The target is an IS110 family transposase from Erysipelotrichales, and the sequence used may cover just one of its domains. The binder is a nanobody, numbered sequentially along its chain rather than by an antibody scheme.

Target sequence: MMEGPIISIDVSNGNSHYILFEKNNKKVGGVHKINHDVEGFAHLKTDIKMLSDKVGEEVCVVYEATGVYTRPLQRFLEKNDIKKYIISPLESARKRKEGIHSKKTDKLDPIAISKVYYDRQ

Starting nanobody: QVKLEESGGGSVQAGGSLRLSCAASGHTISDYSVGWFRQVPGKEREGVARINVDDGTIWYADSVRDRFTISQDNAKNTVYLQMNSLKLEDTAIYYCTLNLTPKGRLGNIKFVWGQGTQVTVSS

The predicted pose of the binder on its target:
Amino acid sequence: MMEGPIISIDVSNGNSHYILFEKNNKKVGGVHKINHDVEGFAHLKTDIKMLSDKVGEEVCVVYEATGVYTRPLQRFLEKNDIKKYIISPLESARKRKEGIHSKKTDKLDPIAISKVYYDRQ
Amino acid sequence: QVKLEESGGGSVQAGGSLRLSCAASGHTISDYSVGWFRQVPGKEREGVARINVDDGTIWYADSVRDRFTISQDNAKNTVYLQMNSLKLEDTAIYYCTLNLTPKGRLGNIKFVWGQGTQVTVSS
């Protein structure tokens, strides 16, 4: 299950940063930043389609359960039937104890989020 | 400051062709990924075509593949969208974009958008 392309998203209040991965340890391009608005989600939807077309597989969007900040992203993903994986608080806490965490508020950054997803095997 | 000015929109009968232009100022377009989006009233804005700066590859949405062609003229700092075999479903406002990701220090701006140009396809 944890072998296909993903977009790892670090969700903040009103905006998100994300990285595209073709597979474990193979990121594509740099860090993307979008606001949680119509224009930002149009960009994210296009990146999902581009990555899926490139790899020939369905993309999974991966993000940490961070409460109310995730609601706009979650609504967008559900409206568009986009495959998602939400990292549980236990998975997040375990990963932070391994020394992988953001300098800001101890949130996982997109690279650490991708490792939680891919390491679940 | 990057400005994008779209032109070339208008009315055309189904089966016809239009060529959209997007003139950029303030930045050199060859340094960025460039693309076109469209929006039908009441629907979400959707990606149509993109030239990826990293490797030069071109992506098209399935709905326009083989009918639309994106290109750029770096000497004129202009992006084009050639639209052939137009269908009623292609009626929309078309926007060009530049992706400023390498210089994401411009606040929260990730993309620069033009004001859009209307394309209307009639039977």

The site centres on a target helix bearing E39, A42, H43, K45, T46, D47, K49, M50, D53 and K54. Around it lie helical K79 and N80, strand residues H17, H32 and K33, and a loop from G29 to V31. At the start, the nanobody's framework and CDR2 lie against the helix, while CDR3 reaches target K33 and H43.

All structures here are modelled, and every effect on binding is a computed judgement of the interface rather than a measurement. Each variant is built on, and compared with, the current lead, meaning the best design so far.

## Variant 1: R50I

Q: Binder R50, in CDR2, forms a salt bridge with target D47. What does R50I do?

A: The substitution is predicted to be deleterious, and the starting design remains the lead. The variant cannot be placed on the target with confidence. Isoleucine has neither the charge nor the reach of arginine, so the likely cost is the pairing with D47.

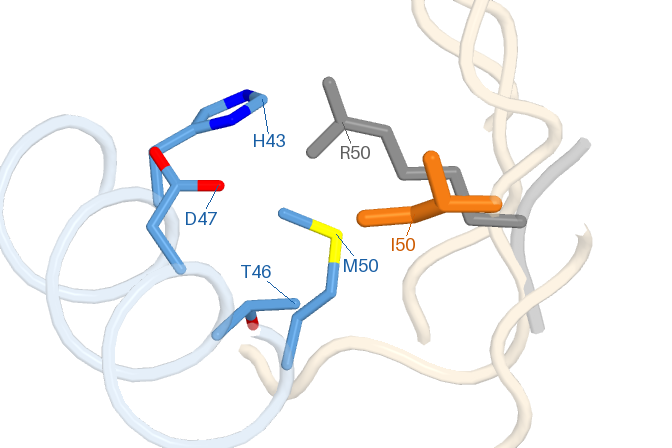
R50I near target H43, T46, D47 and M50, with the old side chain in gray, the new one in orange and target residues in blue. Dashes in these pictures mark polar contacts in a single prediction; a bond that most other predictions lack is treated as absent in the text.

## Variant 2: F111W

Q: In CDR3, binder F111 packs against target H43. How does F111W fare?

A: The modelled interaction gets stronger, and this becomes the current lead. W111 still rests on H43, and binder D54 gains a hydrogen bond to the backbone of target G30. The larger ring probably covers the histidine more fully.

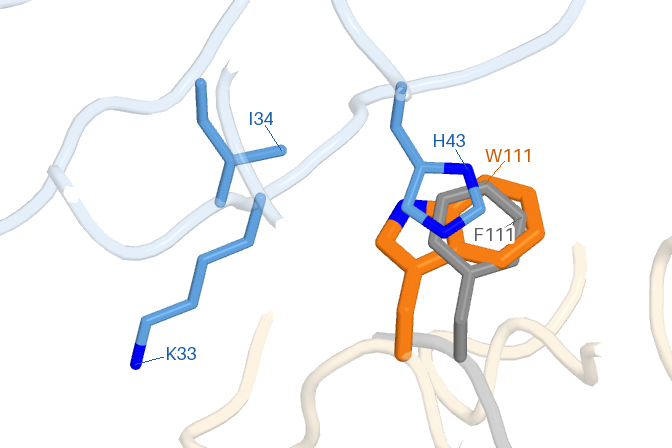
F111W beside target K33, I34 and H43.

## Variant 3: N108G/K110E

Q: In the current lead's CDR3, N108 hydrogen-bonds to target K33, while K110 has no consistent contact. What follows from N108G/K110E?

A: The predicted effect is positive, and both substitutions carry forward. G108 only grazes target H17, V31 and K33, while E110 packs against K33. Elsewhere, binder R45 settles against target E39, and hydrogen bonds form from the binder's G47 backbone to target T46 and from binder N99 to target H32. Binder W113 loses one to E39. An acid may suit the neighbourhood of K33 better than another lysine, and glycine may relax the loop, but their contributions cannot be separated.

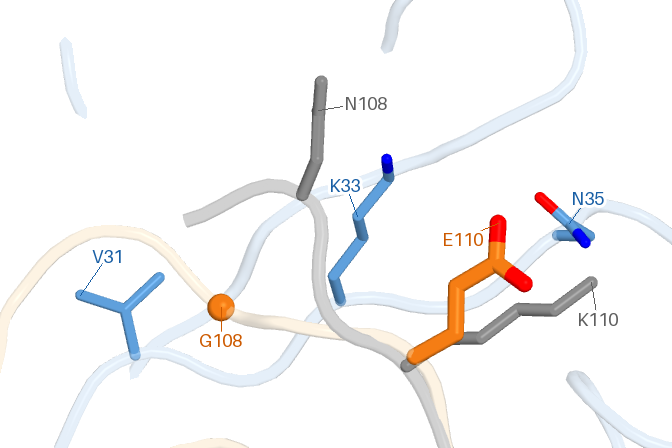
N108G/K110E near target V31, K33 and N35, with the old binder laid onto the new pose.

## Variant 4: W111S

Q: Binder W111 lies against target H43. What happens with W111S?

A: The modelled interaction gets weaker, so W111 stays. Serine still touches H43 and adds a hydrogen bond to it, but the bond from binder N99 to target H32 disappears. A small polar group apparently cannot make up for a broad aromatic surface.

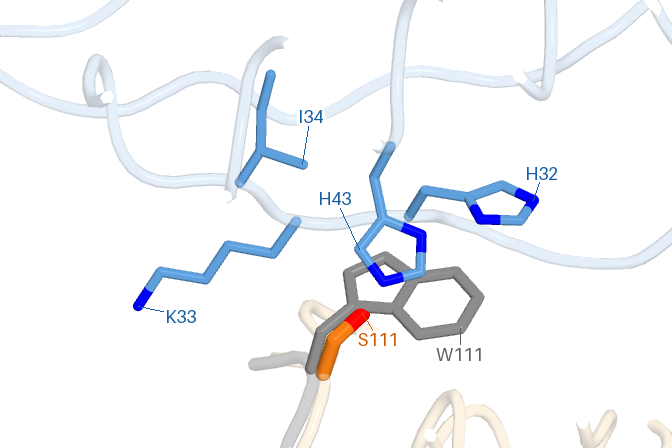
W111S with target H32, K33, I34 and H43.

## Variant 5: R50E/I109L

Q: Binder R50 pairs with target D47, and I109 in CDR3 just brushes target K33. What is the effect of R50E/I109L?

A: The pair is predicted to be strongly deleterious and is dropped. No reliable binding arrangement emerges. Glutamate would put a negative charge near D47, making it the likelier culprit given the R50I result, although the leucine is not tested alone.

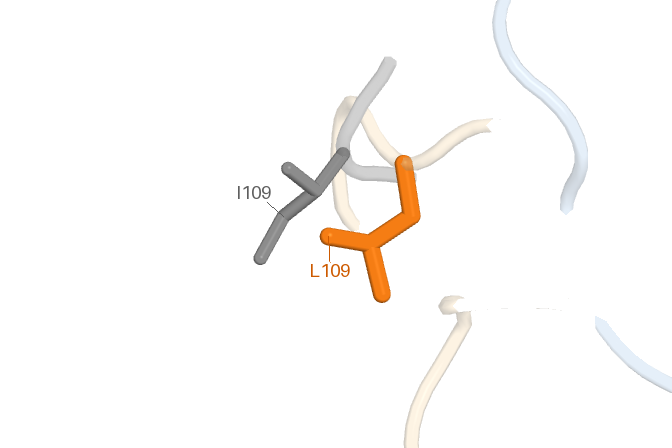
The I109L substitution, with no target residue close enough to draw.

## Variant 6: R50K/N52H

Q: Alongside the bridge from binder R50 to target D47, CDR2 residue N52 lightly touches target M50. How does R50K/N52H compare?

A: The predicted effect is negative, and the lead is unchanged. Binder K50 keeps the salt bridge and H52 packs against target M50, so the contacts do not explain the decline. Arginine's shape may matter as well as its charge, or histidine may fit poorly.

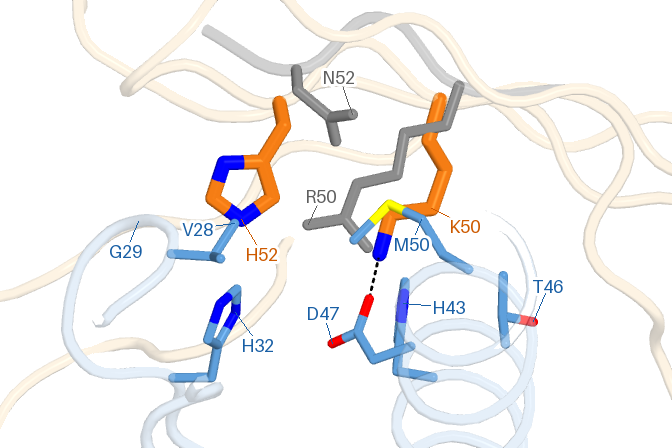
R50K/N52H among target V28, G29, H32, H43, T46, D47 and M50.

## Variant 7: W59E/W111A

Q: Binder W59, in CDR2, covers target T46, K49, M50 and D53 and hydrogen-bonds to D53, while W111 sits on target H43. What does W59E/W111A do?

A: The modelled interaction gets much weaker, and both tryptophans stay. The variant has no dependable placement. It gives up large packing surfaces and may bring an acid near D53, any of which could contribute.

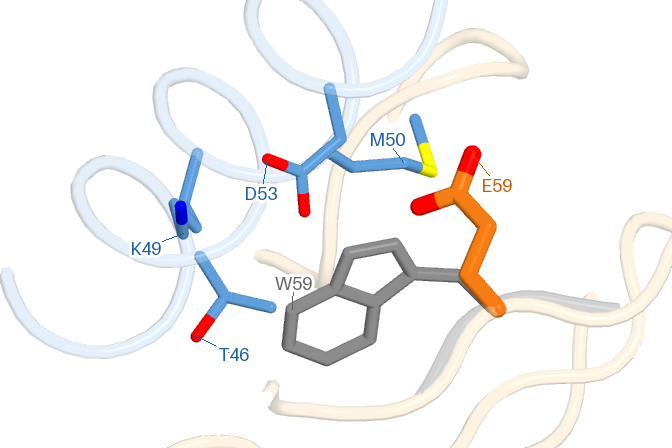
W59E near target T46, K49, M50 and D53, with the variant laid onto the earlier design's pose.

## Variant 8: I109R

Q: Binder I109 makes only glancing contact with target K33. What comes of I109R?

A: It is predicted to be beneficial and joins the lead. The backbone of R109 hydrogen-bonds to the backbones of target V31 and K33, much as neighbouring strands pair. The gain comes despite lost hydrogen bonds from binder G47, N99 and T101 to target T46, H32 and V31, respectively. Because the new bonds use the main chain, arginine probably helps by seating the loop along the target strand.

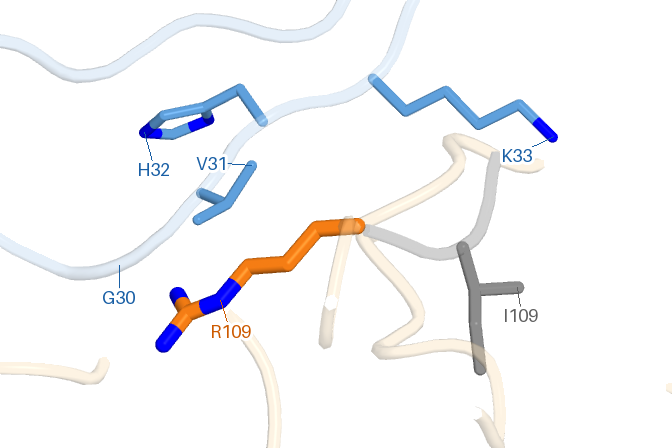
I109R alongside target G30, V31, H32 and K33.

## Variant 9: L106F

Q: In CDR3, binder L106 skims target H17. How does L106F fare?

A: The substitution is predicted to be neutral, and the lead keeps leucine. F106 makes no lasting contact with the target, suggesting that this peripheral position contributes little.

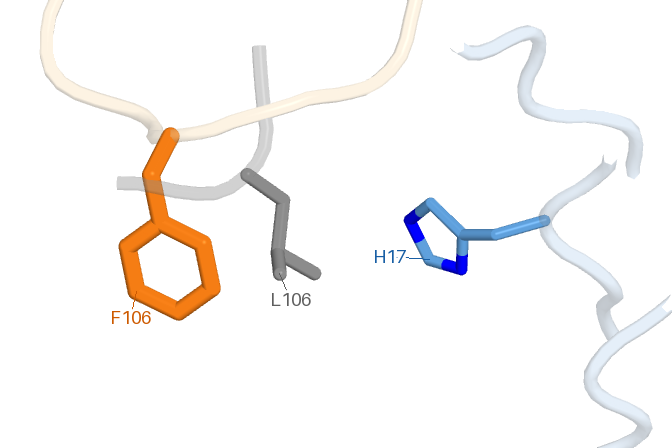
L106F near target H17.

## Variant 10: W59N/G108M

Q: Binder W59 packs on target T46, K49 and M50 and hydrogen-bonds to D53, while G108 grazes target H17, V31 and K33. What happens with W59N/G108M?

A: The predicted effect is strongly negative, and neither substitution is kept. The modelled complex is too uncertain to read contacts from. Asparagine is probably too small to cover the helix as tryptophan does, and methionine could also crowd the CDR3 loop.

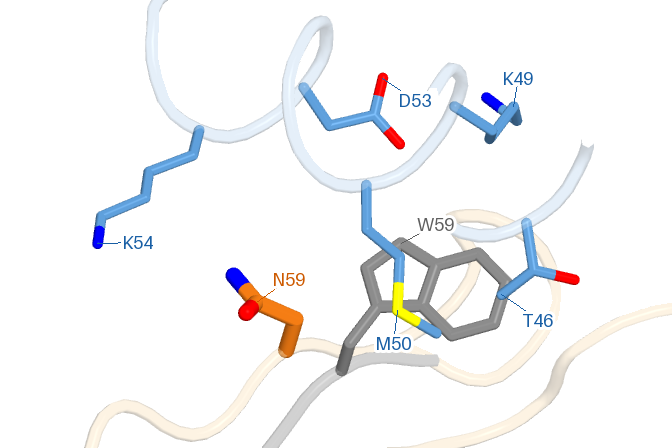
W59N against target T46, K49, M50, D53 and K54.

## Variant 11: D55Q/T97D

Q: Binder D55, in CDR2, forms a salt bridge with target K54, and T97, in CDR3, packs on target H43. What follows from D55Q/T97D?

A: The modelled interaction gets weaker, leaving the lead as it is. Q55 touches target V28 and hydrogen-bonds to K54, while D97 hydrogen-bonds to H43. However, the charge pairing with K54 is gone, as is the bridge from binder R50 to target D47. The new hydrogen bonds seem a poor exchange for those salt bridges.

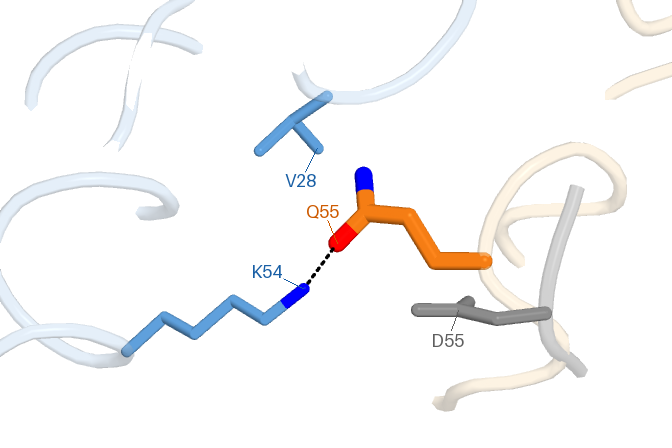
D55Q with target V28 and K54.

## Variant 12: G108S/W111F

Q: Binder G108 sits lightly by target H17, V31 and K33, and W111 rests on target H43. What is the effect of G108S/W111F?

A: The combination is predicted to be strongly deleterious and is discarded. S108 packs on K33, F111 stays on H43, and the binder's G47 backbone regains its hydrogen bond to target T46. But binder R109 loses its backbone bond to target V31. Phenylalanine has already scored below tryptophan here, and serine may add to the cost by restricting the loop.

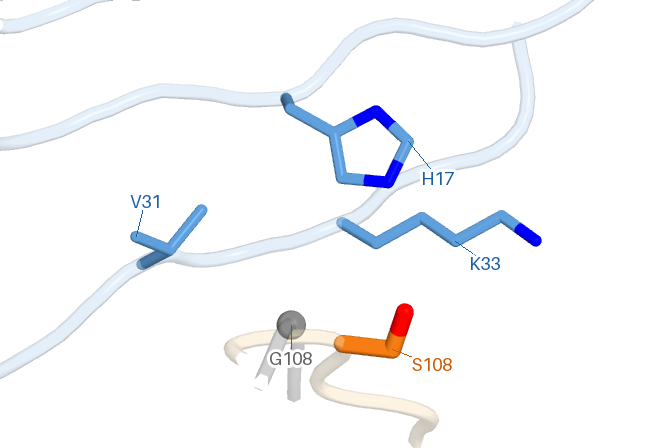
G108S near target H17, V31 and K33.

## Variant 13: T101E/L106F

Q: In CDR3, binder T101 now has no stable target contact, and L106 skims target H17. What does T101E/L106F do?

A: The predicted effect is positive, and the pair enters the lead. E101 has no stable contact either, and F106 only brushes H17, so the contacts offer no explanation. Since L106F alone is neutral on the same lead, the gain likely comes from E101 or from the combination.

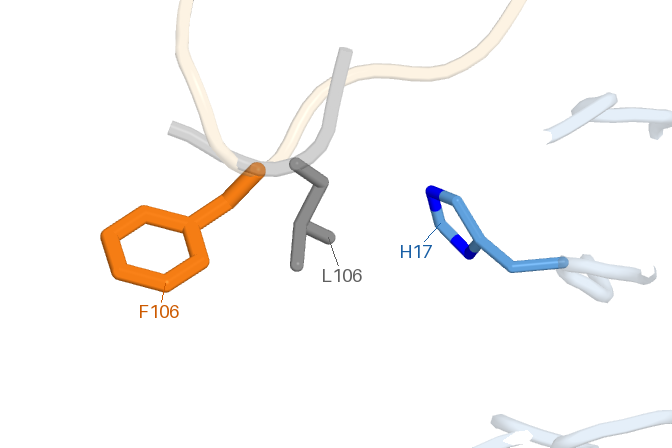
L106F beside target H17.

## Variant 14: R109Q

Q: Binder R109 pairs its backbone with target V31 and K33 and packs against target H32. How does R109Q compare?

A: This substitution is predicted to be deleterious, so arginine stays. Q109 keeps the backbone bond to V31 but loses the bond to K33 and the packing on H32. Binder D54 gains a hydrogen bond to the backbone of target G29. Arginine's longer side chain may hold the loop against the strand better than glutamine or isoleucine can.

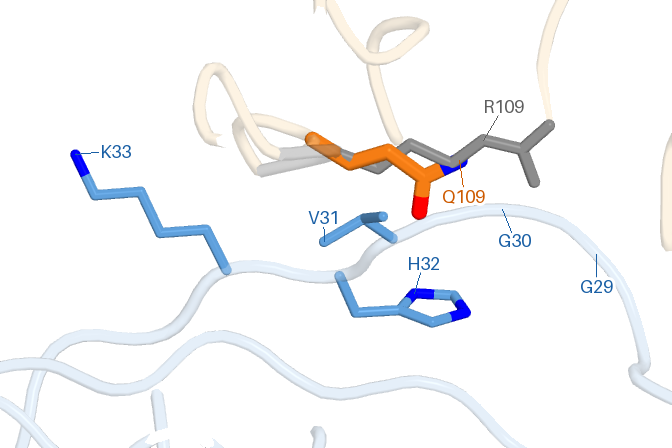
R109Q alongside target G29, G30, V31, H32 and K33.

## Variant 15: Y32G/N99M

Q: Binder Y32, in CDR1, has no consistent target contact, and N99, in CDR3, just reaches target H32. What comes of Y32G/N99M?

A: The modelled interaction gets stronger, and both substitutions are adopted. Neither new residue adds a contact. Instead, binder R50 gains a hydrogen bond to target H43 and R109 packs on target V31, while binder R45 stops packing on target E39. The benefit may be indirect, through a resettling of the loops, and cannot be assigned to either substitution.

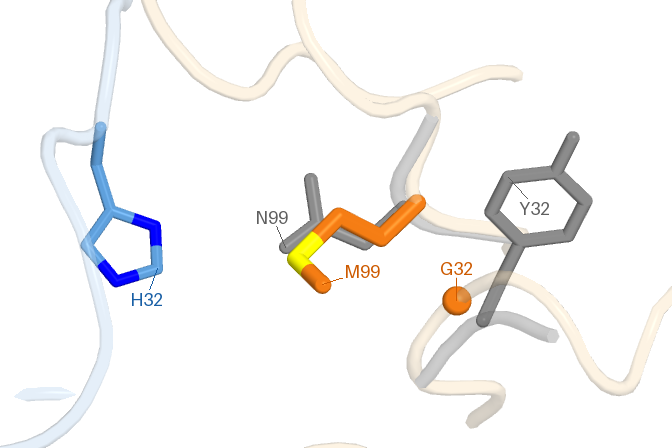
Y32G/N99M in the binder, with target H32.

## Variant 16: W59Y/T97V

Q: Binder W59 spans target T46, K49, M50 and D53, with a hydrogen bond to D53, and T97 packs on target H43. What happens with W59Y/T97V?

A: The predicted effect is strongly negative, and the lead stands. Although both substitutions look conservative, no trustworthy complex is found. Tyrosine may not reproduce tryptophan's footprint and hydrogen bond together, or the missing threonine hydroxyl may matter.

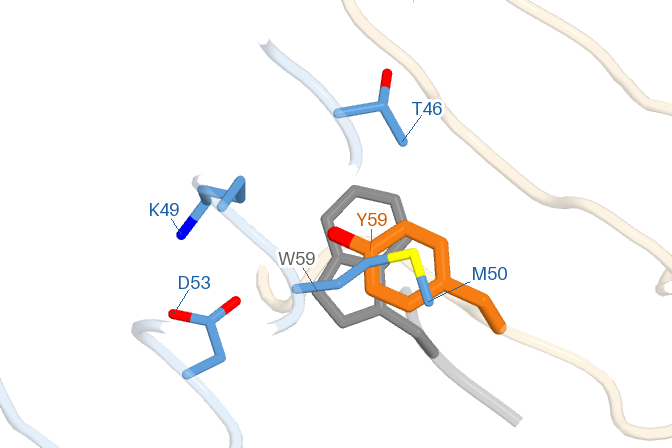
W59Y near target T46, K49, M50 and D53.

## The resulting design

The best design overall is variant 15, carrying Y32G/N99M/T101E/L106F/N108G/I109R/K110E/F111W. Its predicted interaction is far stronger than the starting nanobody's, and its interface is modelled with confidence.

Final nanobody: QVKLEESGGGSVQAGGSLRLSCAASGHTISDGSVGWFRQVPGKEREGVARINVDDGTIWYADSVRDRFTISQDNAKNTVYLQMNSLKLEDTAIYYCTLMLEPKGRFGGREWVWGQGTQVTVSS

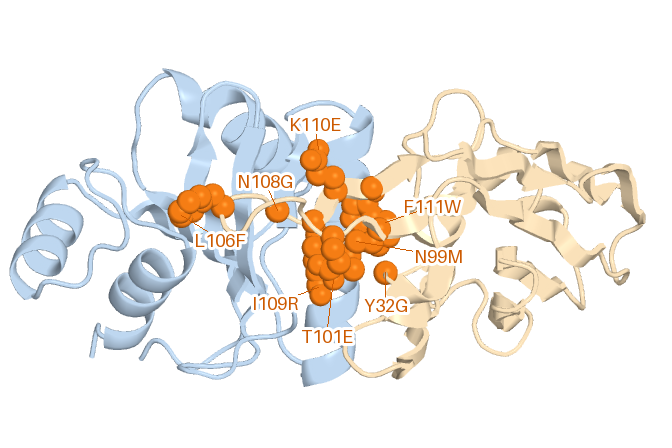
The whole final complex, with the target in pale blue, the binder in pale orange and side chains that differ from the start as orange spheres.

## What this target wants

Along the target helix, the predictions favor large aromatic side chains and complementary charges. Binder W111 covers target H43, helped by T97, F37 and W113. Binder W59 covers the stretch from target T46 to D53, and every variant replacing it does far worse, though each carries a second substitution. Binder R50 pairs with target D47, and binder D55 with target K54. The framework adds salt bridges, not probed directly, from E44 to target K45 and K79, from R45 to target E39, and from D62 to target K49.

Along the target strand, the predictions favor CDR3 pairing its backbone with V31 and K33. The best arrangement has arginine at binder position 109, flanked by glycine at 108 and glutamate at 110. Binder positions 32, 99, 101 and 106 make little direct contact, so the grounds for their new residues are less clear.

The predictions argue against shrinking W59 or W111, replacing R50 or R109, and trading salt bridges for neutral hydrogen bonds. They also warrant caution about adding a side chain at binder position 108.